Scientist: Which surface of the target does this antibody Fv cover?

Colleague: On the bacterial UPF0235 protein A3B37_02380, it covers strands and loops near the N-terminus and the end of a neighbouring helix. Nothing here is measured in a lab: both the structures and the effects on binding are computed.

Scientist: The target sequence is: MKISVAVKTGAREERIEEILPSEYRVSVRERPIAGKANAAVVRALAAYFAVPQSAVSIRTGHTGRRKIIEIHTSP

The starting binder is: VH: EVQLVQSGAEVKKPGESLKISCKGSGYNFSMGNIGWVRQMPGKGLEWMGIIFIFYSDIRYSPSFQGQVTISADKSITTAYLQWSSLKASDTAMYYCARLDHQKGFDYWGQGTLVTVSS VL: DIVMTQTPLSSPVTLGQPASISCRSSQSLVDGFGINYLSWLQQRPGQPPRLLIYDASNRASGVPDRFSGSGAGTDFTLKISRVEAEDVGVYYCMQRIQGPYTFGGGTKVEIK

This is the structural model for those sequences.
């Protein structure tokens, strides 16, 4: 499945909020330093959807706060 | 197998409190969000609200905001629907349903009949 | 709130004949990825609702292929190619594109 993600970096706590079925707000503690915030987003979404991190792929927006992310969930 | 098992039928008087339960099994409870649906006698379905289990985020239909409380206890894989003061108009069948991220409301509980009469 | 309008209210059908149920939404149910967040539910007499169709056209697990969903945007159809006695009940469309989630008023399918 594909989702649109708005990322907030440097947050006090990690959180995931579903705004719409395909639209999420993801807060991570990590600063917007290359790679670190993206890794935290992948890890947080993998935990949230109960999938391996390898099942979570950033398709677009690697450097932006708005990302398109693909998640492979088990049927 | 995925199952949602609800607490038994209730007969109550106006002004009494009530908490009904929905126990999920056969899946990772934190991944299966729980919505509540009312069906008044002879009527259609009405969405009351949902709890997003992982972070305990709760959203109510505007019609039910302030009328009921939705909660969950992850340690016993159970969601709750609660009234502080029942009214006769709360007489209905109440269903819980699991929200799957891909398939929507794919599993439903058997329902809990709540009868409120003086 | 998104209003869901179902027609007909009642659909008496001869066994073995097709049935067709319409659902129309007051707003588009399609997201930016082309997914229509429209479900069809079946409620047999005295039973809880059961998911038949998700995303407008995908059959849920264990749903016979005589059930099919079609449509996009604001207009959707559930078809039963050959009605069986076990298909008696009330059918609801439901949107989950945005909260509050809303249902159609239901269509009663019965054998005449």

I number each chain sequentially, without an antibody scheme. HC and LC mark the binder's heavy and light chains, and each variant is compared with its parent, the best design so far.

HC Asp57 forms a salt bridge with target Arg15, and LC Arg96 grazes target Pro21. If I introduce HC Asp57→Ser + LC Arg96→Leu, does binding go down?

Colleague: Yes, predicted binding drops sharply, and no reliable pose emerges. Losing the salt bridge is a plausible cause, but the two replacements can't be judged separately.

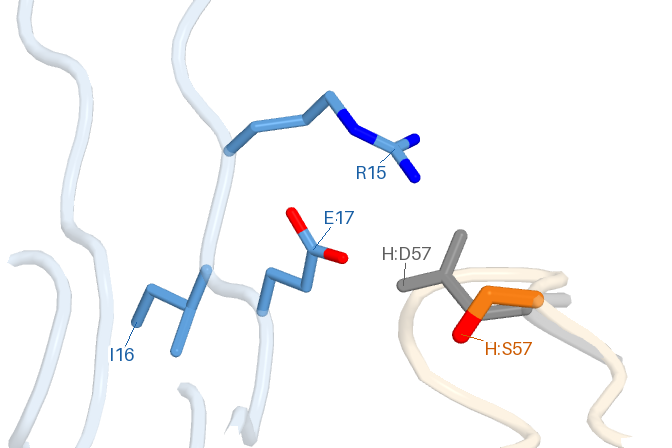
HC Asp57→Ser is overlaid on the parent's pose near target Arg15, Ile16 and Glu17, with the old side chain gray, the new one orange and target residues blue. Each close-up shows one of several predicted models, with close polar atoms joined by dashes; some don't hold up in repeat predictions, and the text doesn't count them.

Scientist: HC Tyr55 rests against target Glu14, Arg15, Ile16 and Tyr48. Is HC Tyr55→Leu harmful or helpful?

Colleague: Very harmful, according to the prediction, and the binder's placement becomes uncertain. Leucine probably can't span strand and helix as the broad tyrosine ring does.

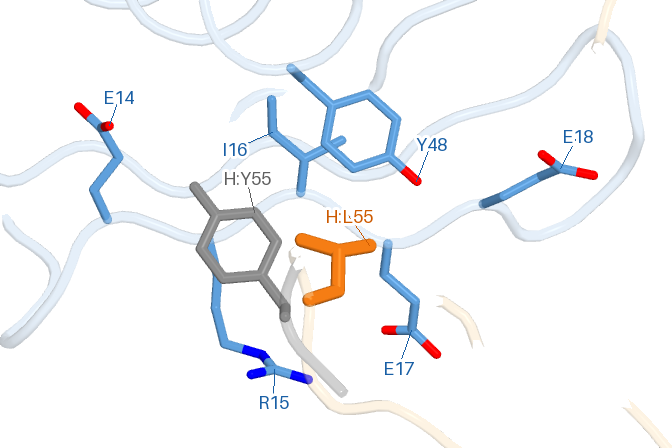
HC Tyr55→Leu is overlaid on the parent's pose near target Glu14, Arg15, Ile16 and Tyr48.

Scientist: HC His101 touches target Met1, Tyr48 and Phe49 and hydrogen-bonds to target Tyr24. Frankly, is HC His101→Leu bad news for binding?

Colleague: No, the prediction is neutral, so the parent stays. Leucine keeps only the contacts with target Tyr48 and Phe49, which suggests that covering those rings matters more than the hydrogen bond.

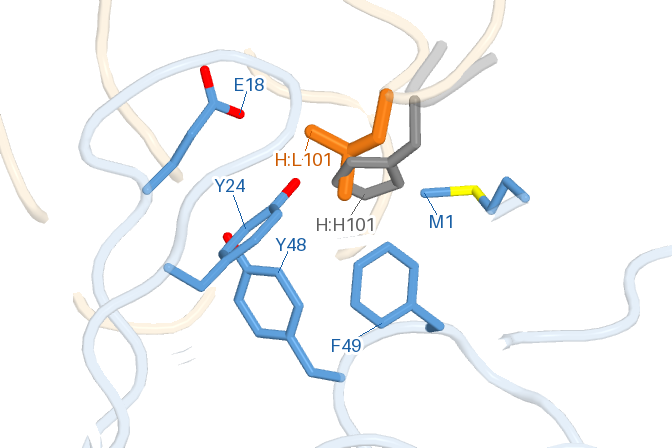
HC His101→Leu is shown with target Met1, Tyr24, Tyr48 and Phe49.

Scientist: LC Tyr101 just brushes target Glu18. I'm worried LC Tyr101→Leu might wreck binding. Should I be?

Colleague: Yes, binding is predicted to worsen greatly, with no dependable pose. So faint a contact doesn't explain that, though the ring might support the binder's own loops.

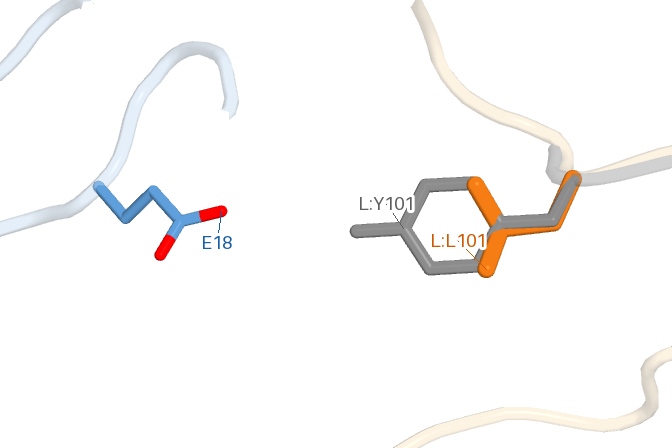
LC Tyr101→Leu is overlaid on the parent's pose beside target Glu18.

Scientist: LC Asp31 hydrogen-bonds to target Ser22, while LC Phe33 lies across target Lys2, Ile3, Ser4, Ser22 and Ile68. Is LC Asp31→Gly + LC Phe33→Leu likely to strengthen binding?

Colleague: No, it is expected to weaken it, and the pose is uncertain. Glycine removes a hydrogen-bonding side chain and leucine offers the strands less flat surface, so either could be responsible.

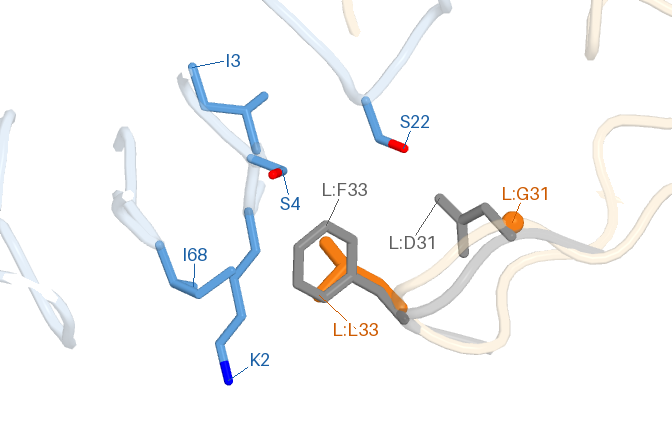
LC Asp31→Gly + LC Phe33→Leu is overlaid on the parent's pose near target Lys2, Ile3, Ser4, Ser22 and Ile68.

Scientist: HC Arg59 hydrogen-bonds to the backbone of target Glu18. Does HC Arg59→Leu make the binder less effective?

Colleague: Yes, far less effective in the prediction, with no trustworthy placement. Leucine's side chain has neither a hydrogen-bond donor nor a positive charge, so it probably suits this acidic strand poorly.

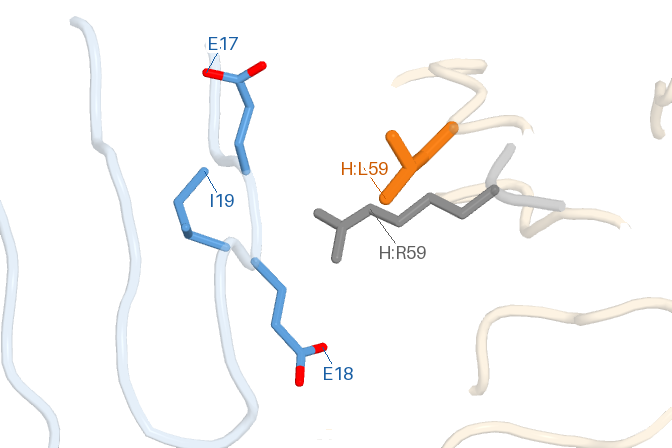
HC Arg59→Leu is shown with target Glu17, Glu18 and Ile19.

Scientist: HC Gln102 hydrogen-bonds to target Thr73. If I introduce HC Gln102→Gly, does binding go down?

Colleague: No, predicted binding holds steady, and the parent is kept. Glycine makes no lasting contact, so that bond to a target loop may be worth little more than a bond to water.

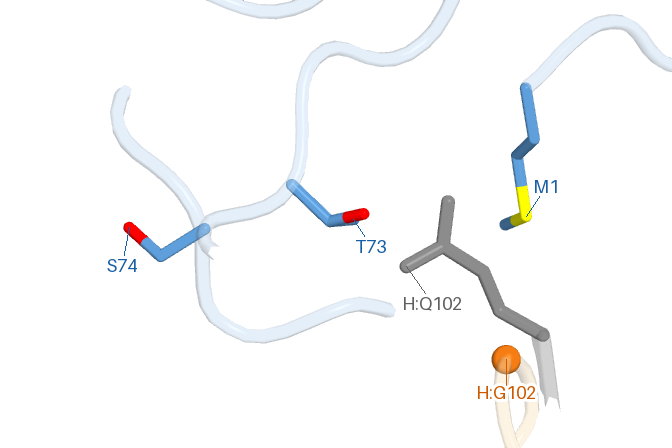
HC Gln102→Gly is shown with target Met1, Thr73 and Ser74.

Scientist: LC Gly32 has no consistent contact with the target. Is LC Gly32→Lys harmful or helpful?

Colleague: Helpful, by the prediction, and this variant becomes the parent. Lysine lies against target Ser4 and hydrogen-bonds to it. That added hold on the strand seems to outweigh a contact lost elsewhere, between HC Met31 and target Phe49.

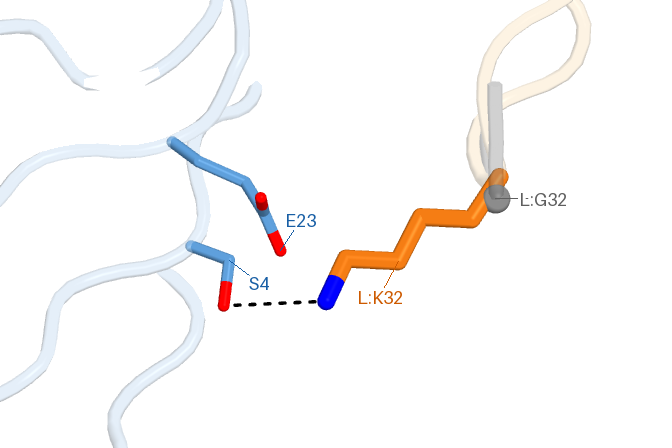
LC Gly32→Lys is shown with target Ser4 and Glu23.

Scientist: With that lysine now bonded to target Ser4, is LC Lys32→Thr bad news for binding?

Colleague: Yes, predicted binding suffers, so lysine stays. Threonine finds no stable contact. It can form hydrogen bonds, but is probably too short to reach.

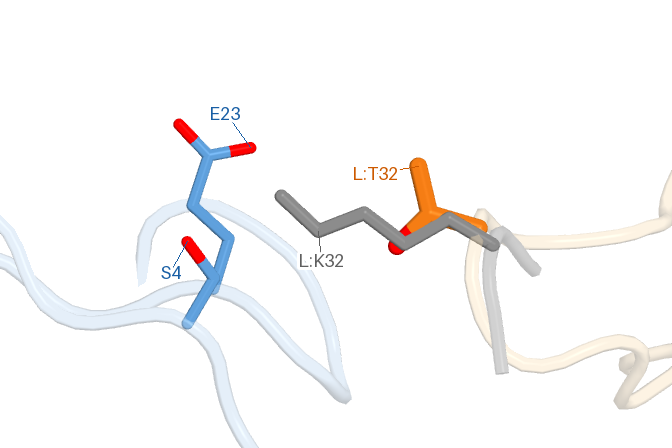
LC Lys32→Thr is shown with target Ser4 and Glu23.

Scientist: In this parent, HC Arg59 forms a salt bridge with target Glu17 besides its backbone bond, and HC Tyr55 still touches target Glu14 through Ile16 and Tyr48. Should I worry that HC Tyr55→Phe + HC Arg59→Phe might wreck binding?

Colleague: Yes, binding is predicted to be much worse, and the pose is unresolved. Losing the arginine could suffice, as the earlier leucine suggests, so this doesn't tell us whether the tyrosine's hydroxyl matters.

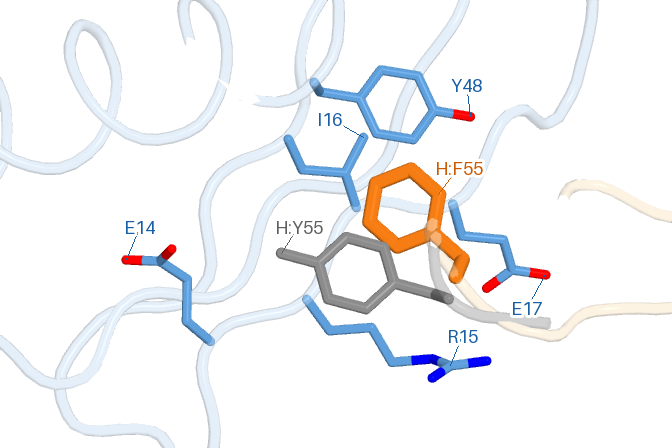
HC Tyr55→Phe is overlaid on the parent's pose near target Glu14, Arg15, Ile16 and Tyr48.

Scientist: LC Ile97 skims target Leu20 and Pro21, and LC Gly99 has no regular partner. Is LC Ile97→Met + LC Gly99→Arg likely to strengthen binding?

Colleague: Yes, that is the prediction, and both replacements join the parent. Methionine skims the same residues, while arginine forms a salt bridge with target Glu18 and hydrogen-bonds to its backbone. HC Arg59 gives up its own bond to that backbone. The new arginine looks the likelier contributor, but no variant isolates it.

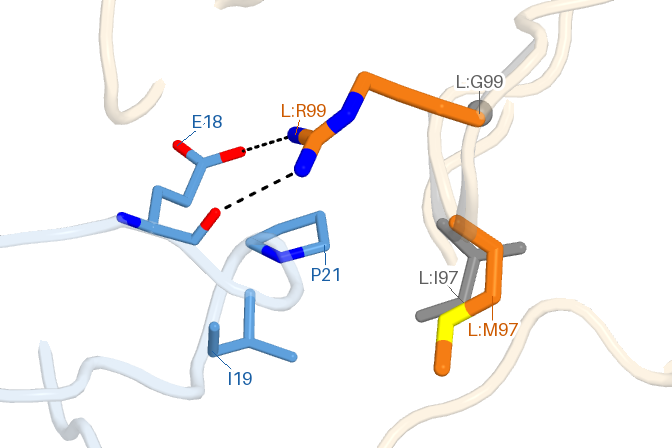
LC Ile97→Met + LC Gly99→Arg is shown with target Glu18, Ile19 and Pro21.

Scientist: So LC Arg99 holds target Glu18, while HC Tyr55 covers its usual patch around target Ile16 and Tyr48. Does HC Tyr55→Asn + LC Arg99→His make the binder less effective?

Colleague: Yes, much less effective, as modelled. Asparagine hydrogen-bonds to the backbone of target Ile16 but loses the ring's packing, and histidine makes no persistent contact. HC Arg59 regains its backbone bond, yet HC Phe54 loses target Ala47 and HC Asp57 loses its bridge to target Arg15. Together, the replacements seem to loosen the surrounding interface.

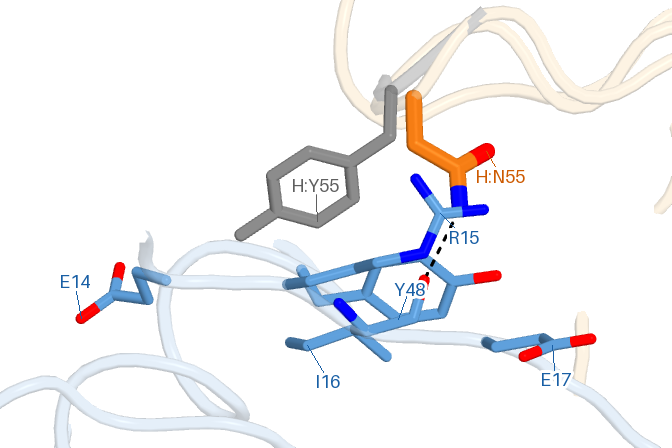
HC Tyr55→Asn is shown with target Glu14, Arg15, Ile16 and Tyr48.

Scientist: LC Tyr37 sits against target Pro21. If I introduce LC Tyr37→Phe, does binding go down?

Colleague: No, computed binding holds steady, and the parent keeps tyrosine. Phenylalanine meets the same proline, so the ring appears sufficient. LC Lys32 also comes near the similarly charged target Arg66, with no evident net cost.

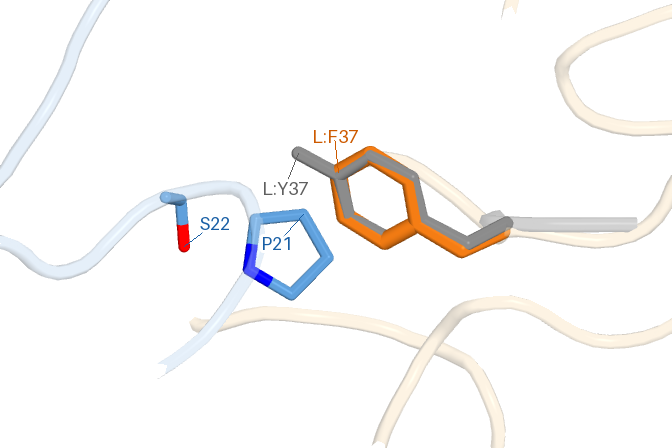
LC Tyr37→Phe is shown with target Pro21 and Ser22.

Scientist: LC Phe33 now covers target Lys2, Ile3, Ser22 and Ile68, and HC Tyr55 still meets target Glu14 through Ile16 and Tyr48. Is HC Tyr55→Asp + LC Phe33→Tyr harmful or helpful?

Colleague: Severely harmful, the prediction says, and no convincing pose remains. Aspartate removes the ring and puts a negative charge near target Glu14, which could account for the loss. The effect of the LC replacement alone is unknown.

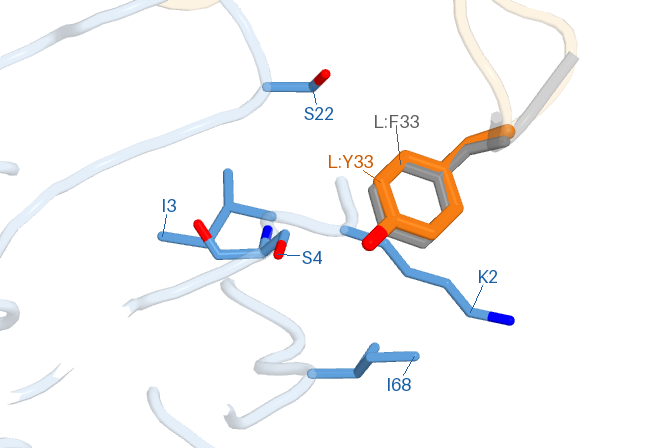
LC Phe33→Tyr is shown with target Lys2, Ile3, Ser4, Ser22 and Ile68.

Scientist: HC Met31 leans on target Ala50. Honestly, is HC Met31→Ser bad news for binding?

Colleague: No, good news: predicted binding rises, making this the parent. Serine hydrogen-bonds to the backbone of target Ala47 and Tyr48, and HC Asn28 now touches target Ala50. Backbone carbonyls are often exposed where a helix ends, so a small hydroxyl probably fits better than methionine's bulk.

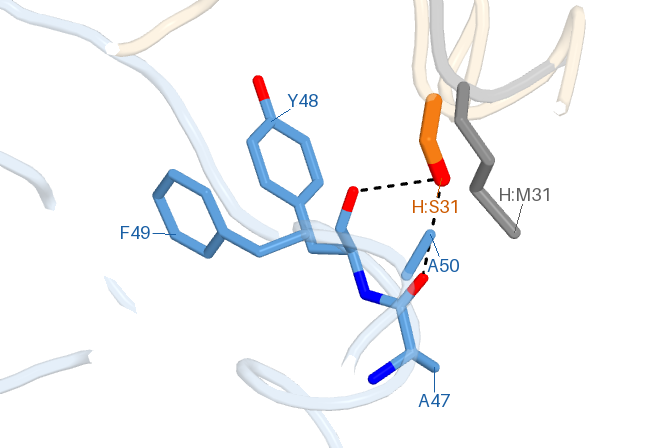
HC Met31→Ser is shown with target Ala47, Tyr48, Phe49 and Ala50.

Scientist: Given that contact between HC Asn28 and target Ala50, is HC Asn28→Val likely to strengthen binding?

Colleague: No, it is predicted to be about neutral, so asparagine stays. Valine touches the same alanine, and a more hydrophobic surface apparently adds little there.

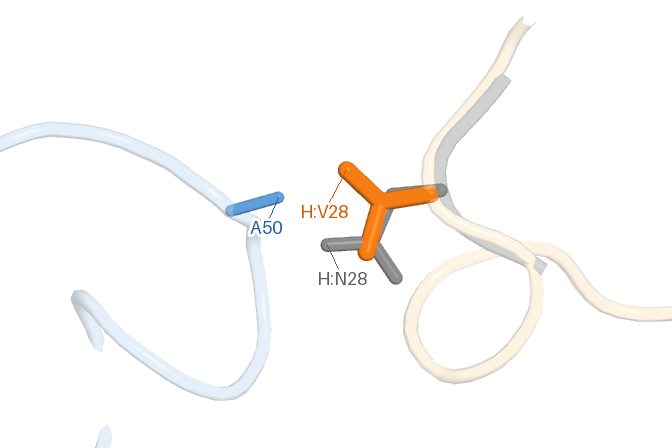
HC Asn28→Val is shown with target Ala50.

Scientist: Which design ranks highest overall?

Colleague: The one carrying HC Met31→Ser + LC Gly32→Lys + LC Ile97→Met + LC Gly99→Arg. Its predicted binding is far better than the starting design's, and its interface is modelled with confidence. Its sequence is: VH: EVQLVQSGAEVKKPGESLKISCKGSGYNFSSGNIGWVRQMPGKGLEWMGIIFIFYSDIRYSPSFQGQVTISADKSITTAYLQWSSLKASDTAMYYCARLDHQKGFDYWGQGTLVTVSS VL: DIVMTQTPLSSPVTLGQPASISCRSSQSLVDKFGINYLSWLQQRPGQPPRLLIYDASNRASGVPDRFSGSGAGTDFTLKISRVEAEDVGVYYCMQRMQRPYTFGGGTKVEIK

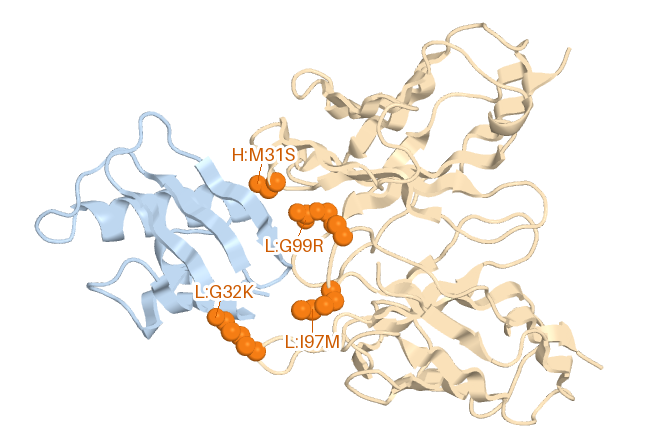
The whole final complex is shown with the target pale blue, the binder pale orange and side chains that differ from the start as orange spheres.

Scientist: So what does this target want from a binder?

Colleague: The predictions favor complementary charges along the target strand from Arg15 to Glu18: HC Asp57 opposite target Arg15, HC Arg59 opposite target Glu17 and LC Arg99 opposite target Glu18. Beside them, they favor a broad ring at HC Tyr55, since every variant replacing it fares far worse. HC Phe52 and HC Phe54 add aromatic packing, though neither is varied.

Farther out, they favor hydrogen-bond donors of suitable length: short HC Ser31 at the target's helix end, and long LC Lys32 reaching target Ser4. They also support keeping LC Asp31 and LC Phe33, judged as a pair, and LC Tyr101 despite its minimal contact. HC positions 28, 101 and 102 and LC position 37 each tolerate the replacement tried.

The changes they argue against are trading HC Tyr55 or LC Tyr101 for a smaller, nonaromatic residue, making HC Arg59 hydrophobic, and shortening LC Lys32.